The binder covered the face of a beta sheet on a nuclear transport factor 2 family protein, a surface where aliphatic and aromatic side chains lie among charged and polar ones.

Target sequence: MAADRSGGGRQPGAAVTAVGVEHVRLSYEYLDRSDIDGYGSLFDADAVLHRPGEQEVRGRAEIEAYQARRHQVDRHHVDDVIAAEGRVAVIGRLVGTGGEVGFADFFLLSEHGLLRSQRTFFFAPAD

Starting sequence of the 65-residue minibinder: NFIIMMEKRELAKLVTQVLEILAANPGPDLPDDIFQEVSDLMAQIVETLKKIHKEEALDRARNGQ

The two are predicted to dock like this:
């Protein structure tokens, strides 16, 4: 109670962050189902996607087009989510027919909990 | 659980450091030294998560609720 009442009865950052976490989880579900329209709906209109070794993709429509071209049947397995103050970090594994690779995603949220930016890192798979 | 609480505080610190580095380096590629710094922090994040998961499993086994 005390931690959440310091400002004036409501903590917009905490509520917005919780909504953002839900949107992050849905983004992986939409990608895994190849639902590009649902996926894109979670991004801010001028959102930015950063992936290793690739040019940034700026804009919801461009992010949708990018993911549509990549239309792959890969599965996101979320291991952990860390969130605070309009930021969300995800640690997980991307599992495909050729094995799995570890990933981390770092998101910044809009003031309404939409995804404003996403930066992805890959690391050696654990087993 | 005090151990879990301290490890989660360390995790938040590491994640915040990564976010600050990324904000300062907005381009599509990271310079090699920045990439190495982020990679080192990611390794620490993974280790911290392993500790948290271990402690949470132990706490659950004790029915600590």
């Amino acid at each position: 109670m005390a931690a959440d009442r310091s400002g004036g009865g409501r903590q917009p950052g905490a509520a917005v962050t919780a909504v953002g976490v839900e949107h992050v989880r849905l983004s992986y579900e939409y990608l895994d189902r190849s639902d590009i329209d649902g996926y894109g709906s979670l991004f801010d209109a001028d959102a930015v996607l950063h992936r290793p070794g690739e040019q940034e993709v700026r804009g919801r429509a461009e992010i949708e087009a990018y993911q549509a071209r990549r239309h792959q049947v890969d599965r996101h397995h979320v291991d952990d989510v860390i969130a605070a103050e309009g930021r969300v970090a995800v640690i997980g594994r991307l599992v495909g027919t050729g094995g799995e690779v570890g990933f981390a995603d770092f998101f910044l949220l809009s003031e309404h909990g939409l995804l404003r930016s996403q930066r992805t890192f890959f690391f050696a798979p654990a087993d | 659980n005090f151990i879990i609480m301290m490890e989660k505080r360390e995790l938040a610190k590491l994640v915040t450091q990564v976010l600050e580095i990324l904000a300062a380096n907005p381009g599509p590629d990271l310079p090699d030294d920045i990439f190495q710094e982020v990679s080192d922090l990611m390794a620490q994040i993974v280790e911290t998560l392993k500790k948290i998961h271990k402690e949470e499993a132990l706490d659950r086994a004790r029915n600590g609720q």

All structures and binding effects described here were computed, and none was measured. Each candidate was made from the best design so far, the incumbent, and its edits were carried forward only if it replaced that design. Edited residues always belong to the binder.

Candidate 1 changed leucine 19 to glutamate in helix 1, and predicted affinity was lower. The edit put a charge in place of a hydrocarbon side chain. Neither this candidate nor the starting design could be placed reliably on the target, so no contact explained the result.

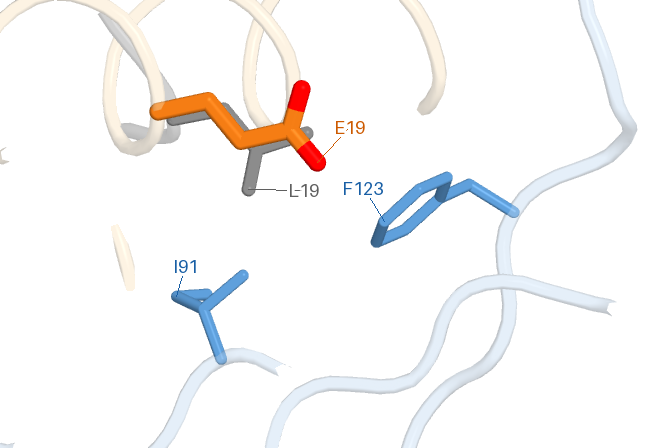
Leucine 19 to glutamate near target Ile91 and Phe123, with the old binder overlaid on the new pose, the old side chain gray, the new one orange and target residues blue. Dashes in these pictures mark polar contacts in a single prediction; the text follows the consensus of the predictions, so the two can differ.

Candidate 2 combined proline 26 to isoleucine in the loop with valine 38 to alanine in helix 2, and was expected to be a weaker binder. One edit freed the backbone and the other trimmed a nonpolar side chain, but the binding geometry remained uncertain.

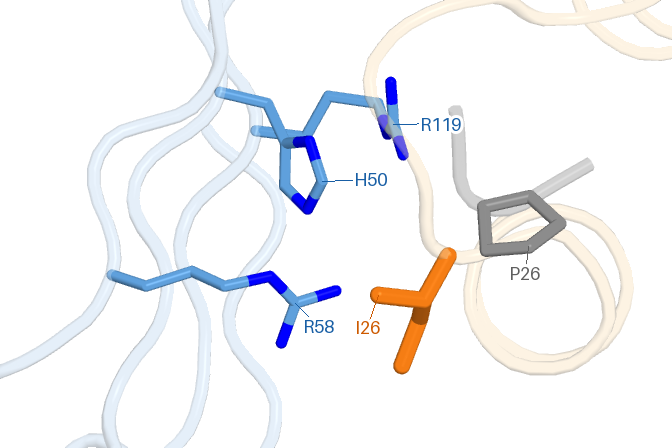
Proline 26 to isoleucine, with target His50, Arg58 and Arg119.

Leucine 22 to proline in helix 1, together with proline 26 to arginine in the loop, was predicted to be harmful. Proline may have disrupted the helix, although there was no dependable complex in which to check this.

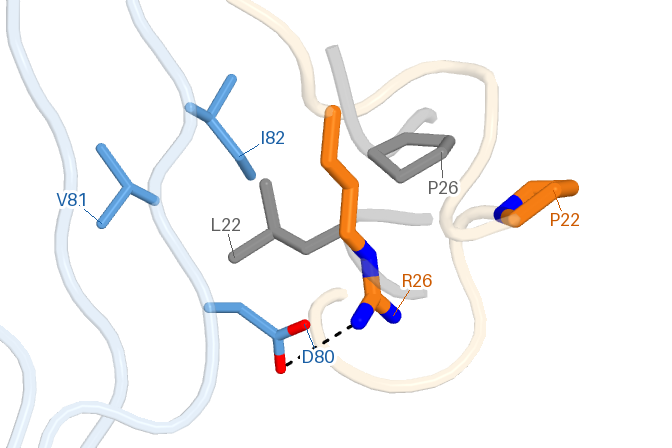
Overlay of leucine 22 to proline and proline 26 to arginine, with target Asp80, Val81 and Ile82.

Candidate 4 carried glycine 27 to lysine in the loop and methionine 42 to tyrosine in helix 2, and was inferior by the score. Both edits added bulk, but where it lay against the target was unresolved.

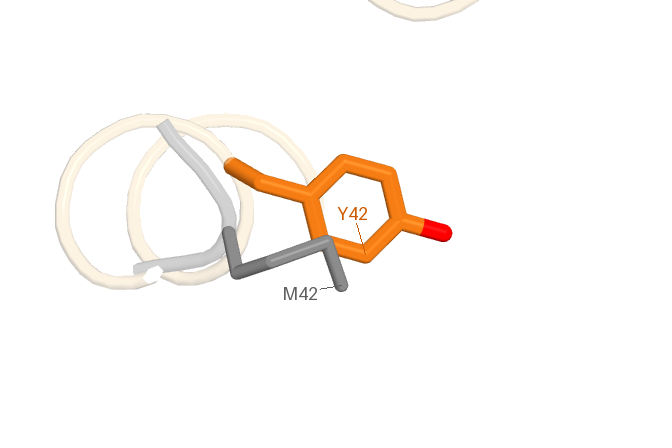
Overlay of methionine 42 to tyrosine, with no target residue near enough to draw.

With leucine 11 to isoleucine in helix 1 and aspartate 29 to phenylalanine in the loop, predicted affinity was lower. The pair moved a side-chain branch and traded a charge for an aromatic ring without establishing a clear binding mode.

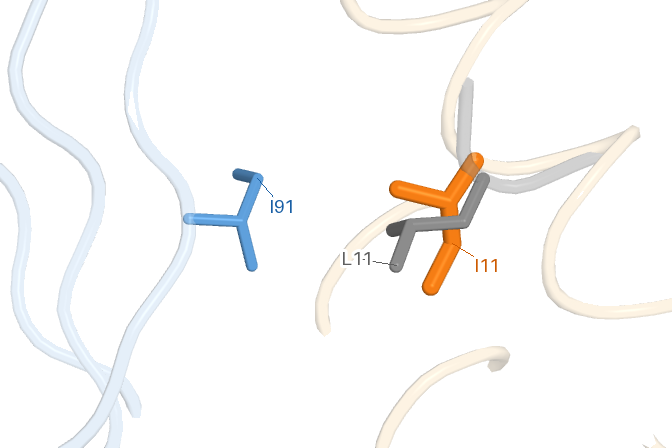
Overlay of leucine 11 to isoleucine, with target Ile91.

Glycine 27 to alanine in the loop and isoleucine 45 to leucine in helix 2 were jointly predicted to be harmful. Both were modest chemical changes, and no trustworthy contacts were available to account for the loss.

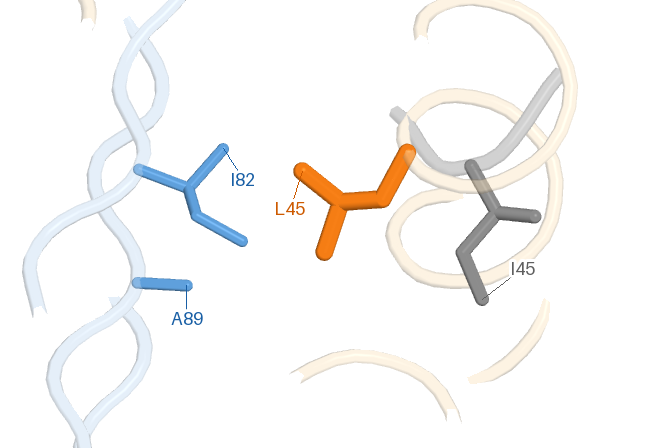
Overlay of isoleucine 45 to leucine, with target Ile82 and Ala89.

Candidate 7 paired aspartate 29 to asparagine in the loop with leucine 49 to methionine in helix 2, leaving predicted affinity about the same. Removing a charge and making a nonpolar side chain more flexible did not settle the binder's position, and neither edit was kept.

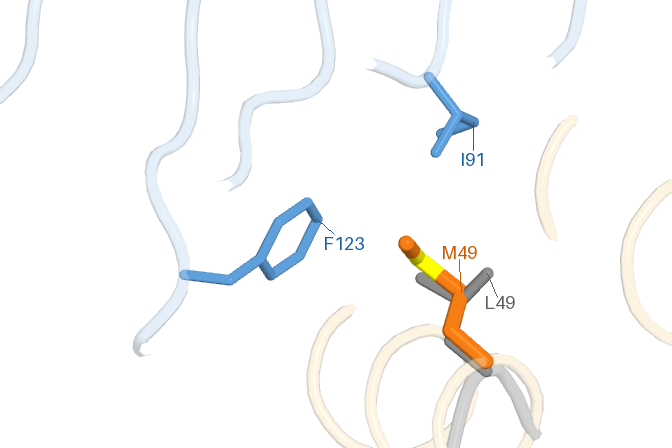
Overlay of leucine 49 to methionine, with target Ile91 and Phe123.

Valine 38 to leucine and methionine 42 to leucine, both in helix 2, gave what was expected to be a weaker binder. Both sites stayed hydrophobic, so shape may have mattered, but the modelled complex was too uncertain to show how.

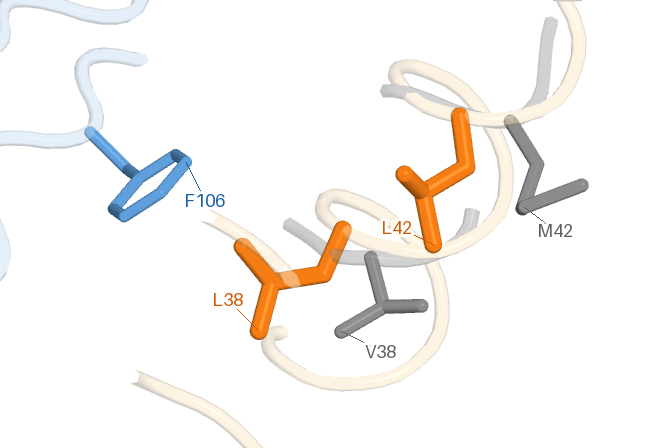
Overlay of valine 38 to leucine and methionine 42 to leucine, with target Phe106.

Candidate 9, with proline 28 to arginine in the loop and isoleucine 45 to tyrosine in helix 2, was inferior by the score. Larger, more polar side chains replaced compact ones, and their partners on the target could not be assigned.

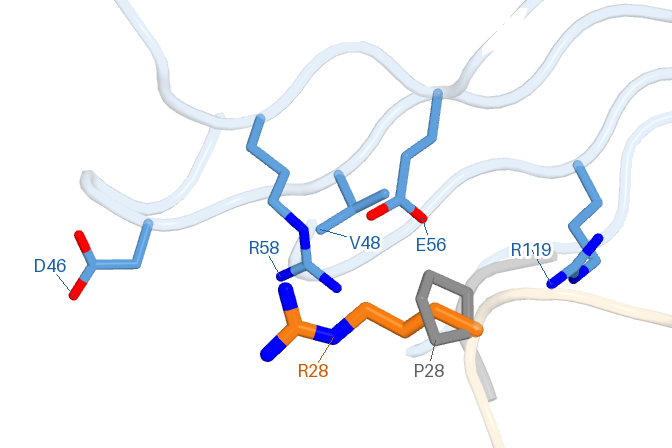
Overlay of proline 28 to arginine, with target Asp46, Val48, Glu56, Arg58 and Arg119.

On its own, isoleucine 45 to threonine was predicted to be harmless but no improvement. The smaller, hydroxyl-bearing side chain left the interface undefined and was not retained.

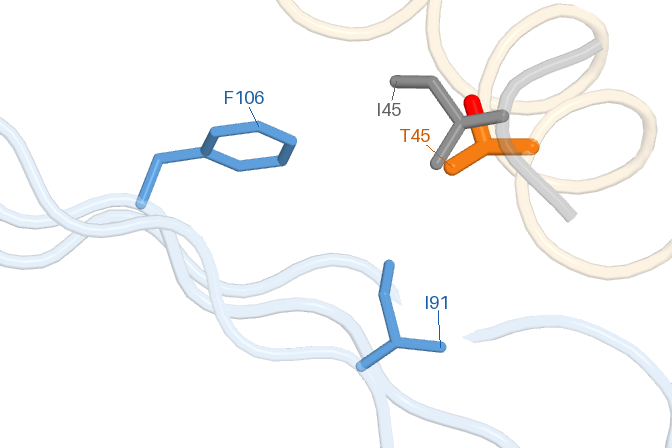
Isoleucine 45 to threonine, with target Ile91 and Phe106.

Leucine 11 to tryptophan in helix 1 and proline 26 to tyrosine in the loop lowered predicted affinity. The added rings produced no credible placement to interpret, and the starting design remained the incumbent.

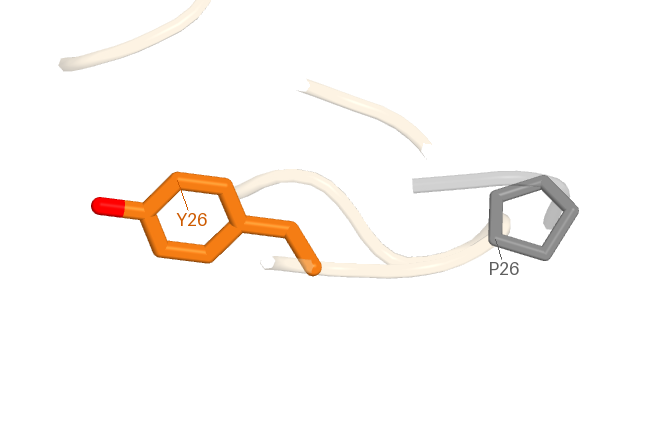
Overlay of proline 26 to tyrosine, with no target residue within drawing range.

Candidate 12 changed glutamate 20 to aspartate in helix 1, and predicted affinity was higher. The binder now took a well-defined position, with Asp20 forming a salt bridge to target Arg87. Aspartate carries the same charge on a side chain shorter by one methylene, which may have held the carboxylate at a better distance with less mobility. This candidate became the incumbent.

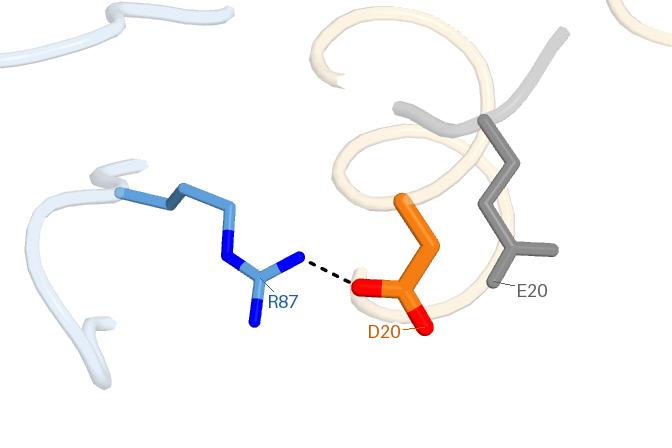
Glutamate 20 to aspartate, with target Arg87.

Candidate 13 added alanine 12 to glutamine in helix 1 and methionine 42 to isoleucine in helix 2, and was expected to be a much stronger binder. Ala12 had rested against target Ile82, whereas Gln12 only grazed Ile82, Ala83 and Ala84. Ile42 kept methionine's contacts with target Phe106, Phe121 and Phe123 and also reached Ala104, suggesting that a compact, branched side chain suited this aromatic patch.

The binder also shifted. Its Leu11 met target Ile82, its Leu22 met Phe121, and its Asn25 gained a backbone hydrogen bond to Arg119. Meanwhile, binder Leu19 left target Val88 and Ala89, and binder Leu49 left Phe123. Neither edit could be credited alone, and both passed into the new incumbent.

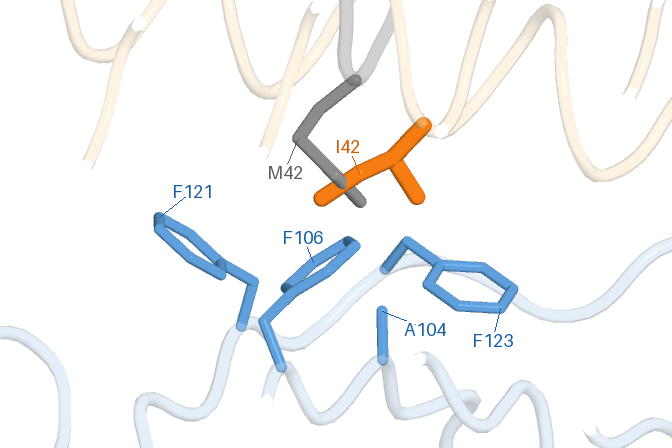
Methionine 42 to isoleucine, with target Ala104, Phe106, Phe121 and Phe123.

Leucine 11 to tryptophan, this time alone, made predicted affinity far lower. Leucine had contacted target Ile82, and the indole spread across Asp80, Val81 and Ile82. Elsewhere, binder Asn25 lost its hydrogen bond to target Arg119, and binder Val46 lost contact with target Ile91. The large ring may have gained local contact by displacing the rest of the binder.

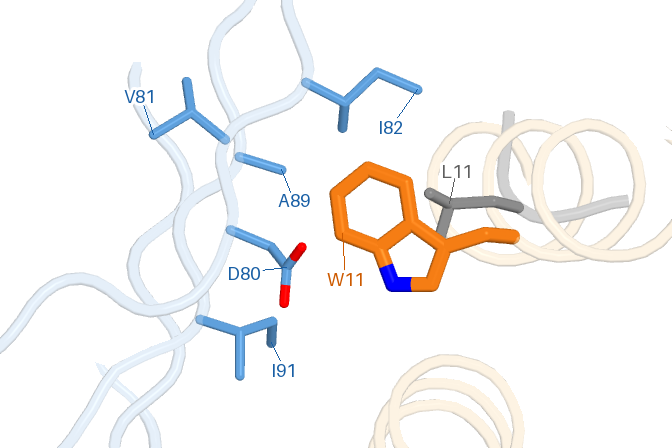
Leucine 11 to tryptophan, with target Asp80, Val81, Ile82, Ala89 and Ile91.

Leucine 49 to isoleucine in helix 2 was predicted to be roughly neutral. Both isomers lay against target Asp80 and Ile91. Binder Val46 again parted from Ile91, suggesting that this loss alone cost little. The incumbent kept leucine.

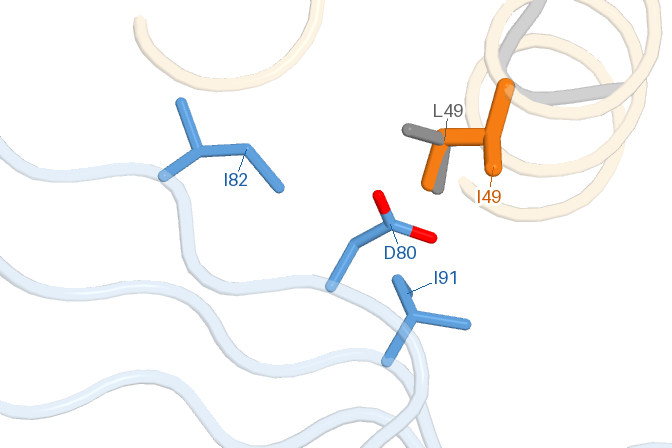
Leucine 49 to isoleucine, with target Asp80, Ile82 and Ile91.

Candidate 16 joined valine 15 to isoleucine in helix 1 with proline 26 to glutamate in the loop, and was far inferior by the score. Ile15 touched target Ile82 and Ala89, as valine had. Pro26 had brushed target Arg119, but Glu26 found no lasting partner, and the binder's Asn25 hydrogen bond and Val46 contact with target Ile91 disappeared. Crowding by the extra methyl group or a looser loop could have been responsible.

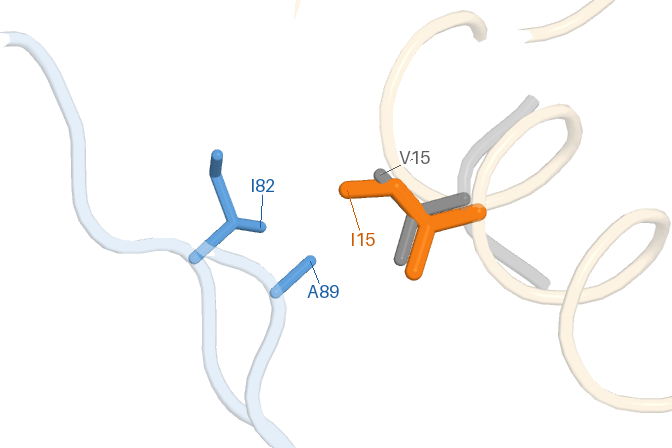
Valine 15 to isoleucine, with target Ile82 and Ala89.

Valine 15 to alanine in helix 1, with lysine 50 to glutamate in helix 2, was predicted to be very harmful. Ala15 still reached target Ile82 but no longer Ala89. Lys50 had leaned on target Ala126, whereas Glu50 brought a negative charge near target Asp127. The same Asn25 and Val46 contacts were lost. A packing gap and charge repulsion were both plausible causes and could not be separated.

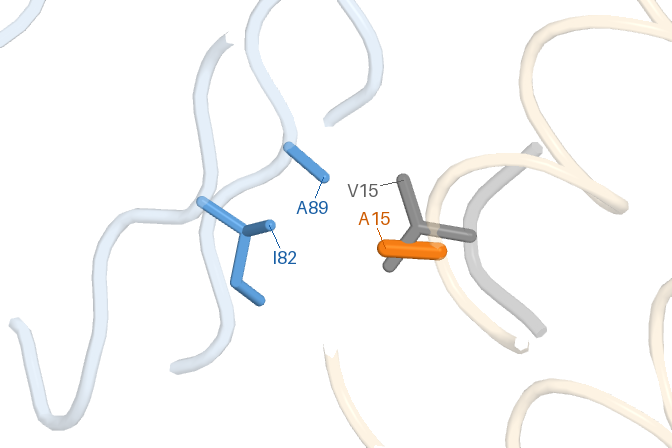
Valine 15 to alanine, with target Ile82 and Ala89.

Candidate 18 changed leucine 49 to lysine and lysine 50 to tyrosine in helix 2, and was expected to be a much weaker binder. Lys49 kept leucine's contacts with target Asp80 and Ile91, reached Asp79 and formed a salt bridge to Asp80. Tyr50 gave up target Ala126 without a stable replacement. Binder His53 lost its hydrogen bond to Asp80, and those Asn25 and Val46 contacts vanished again. Lysine may have competed with His53 while placing a charge beside nonpolar Ile91.

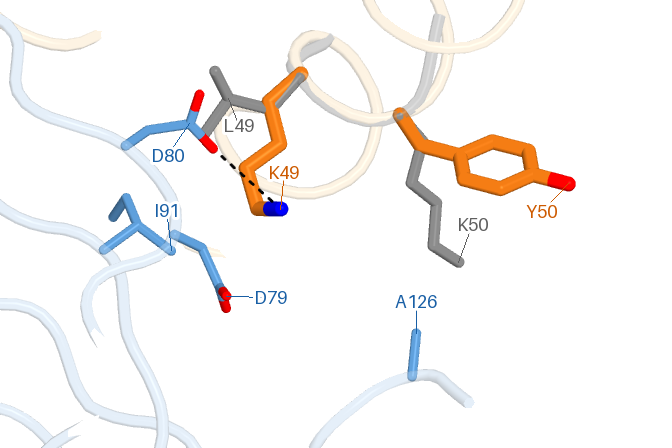
Leucine 49 to lysine and lysine 50 to tyrosine, with target Asp79, Asp80, Ile91 and Ala126.

Leucine 19 to phenylalanine in helix 1, with lysine 50 to serine in helix 2, was predicted to be helpful. Leu19 had touched target Arg87 and Phe106, and the ring kept both while extending to Val88, Phe107 and Leu108. Ser50 lost lysine's contact with target Ala126 and made no persistent new one. Broader coverage of the sheet by Phe19 was the likelier explanation, although it was not tested alone. Both edits were kept.

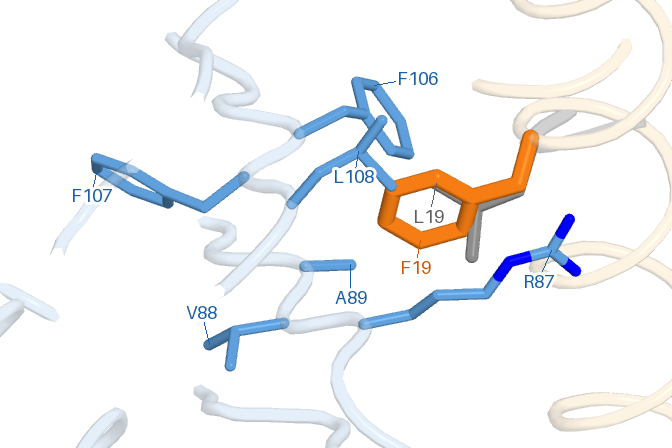
Leucine 19 to phenylalanine, with target Arg87, Val88, Ala89, Phe106, Phe107 and Leu108.

This candidate was the best overall, with a confidently modelled interface and far higher predicted affinity than the starting design. It carried Gln12, Phe19, Asp20, Ile42 and Ser50.

Final sequence: NFIIMMEKRELQKLVTQVFDILAANPGPDLPDDIFQEVSDLIAQIVETLSKIHKEEALDRARNGQ

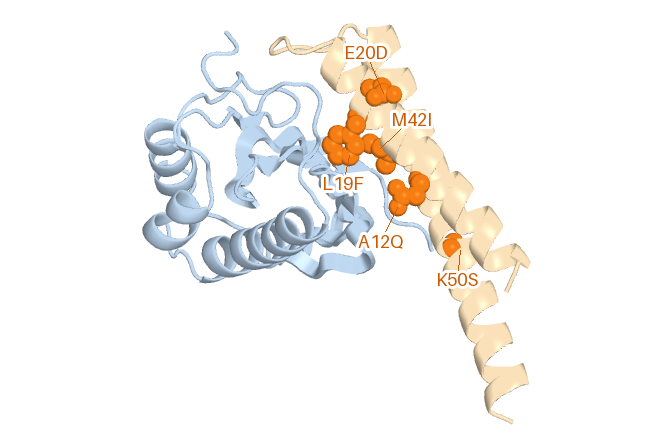
The whole final complex, with the target pale blue, the binder pale orange and side chains that differ from the start as orange spheres.

The predictions favored a binder that laid two hydrophobic helical faces across the sheet. On helix 1, this meant medium-sized aliphatic Leu11 and Val15 against target Ile82, aromatic Phe19 reaching from Arg87 to Leu108, and nonpolar Val18 and Leu22 on Phe106. On helix 2, branched Ile42 sat among target Phe106, Phe121 and Phe123, while aliphatic Ile45, Val46 and Leu49 covered target Ile91. Binder Leu30, Phe35 and Val38 added nonpolar cover over target Phe121. The favored polar contacts ran from a short acidic side chain at binder position 20 to target Arg87 and from binder His53 to target Asp80, with backbone hydrogen bonds linking loop residues Asn25 and Pro28 to target Arg119 and His50, respectively.

The predictions disfavored tryptophan at binder position 11 and glutamate at 19. Less certainly, because the edits came in pairs, they argued against resizing Val15, replacing Pro26, or placing proline at 22, lysine at 49 or an acid at 50. Every large predicted loss coincided with a broken Asn25 hydrogen bond, so the favored side chains were those that filled their own site while leaving the loop seated on the target.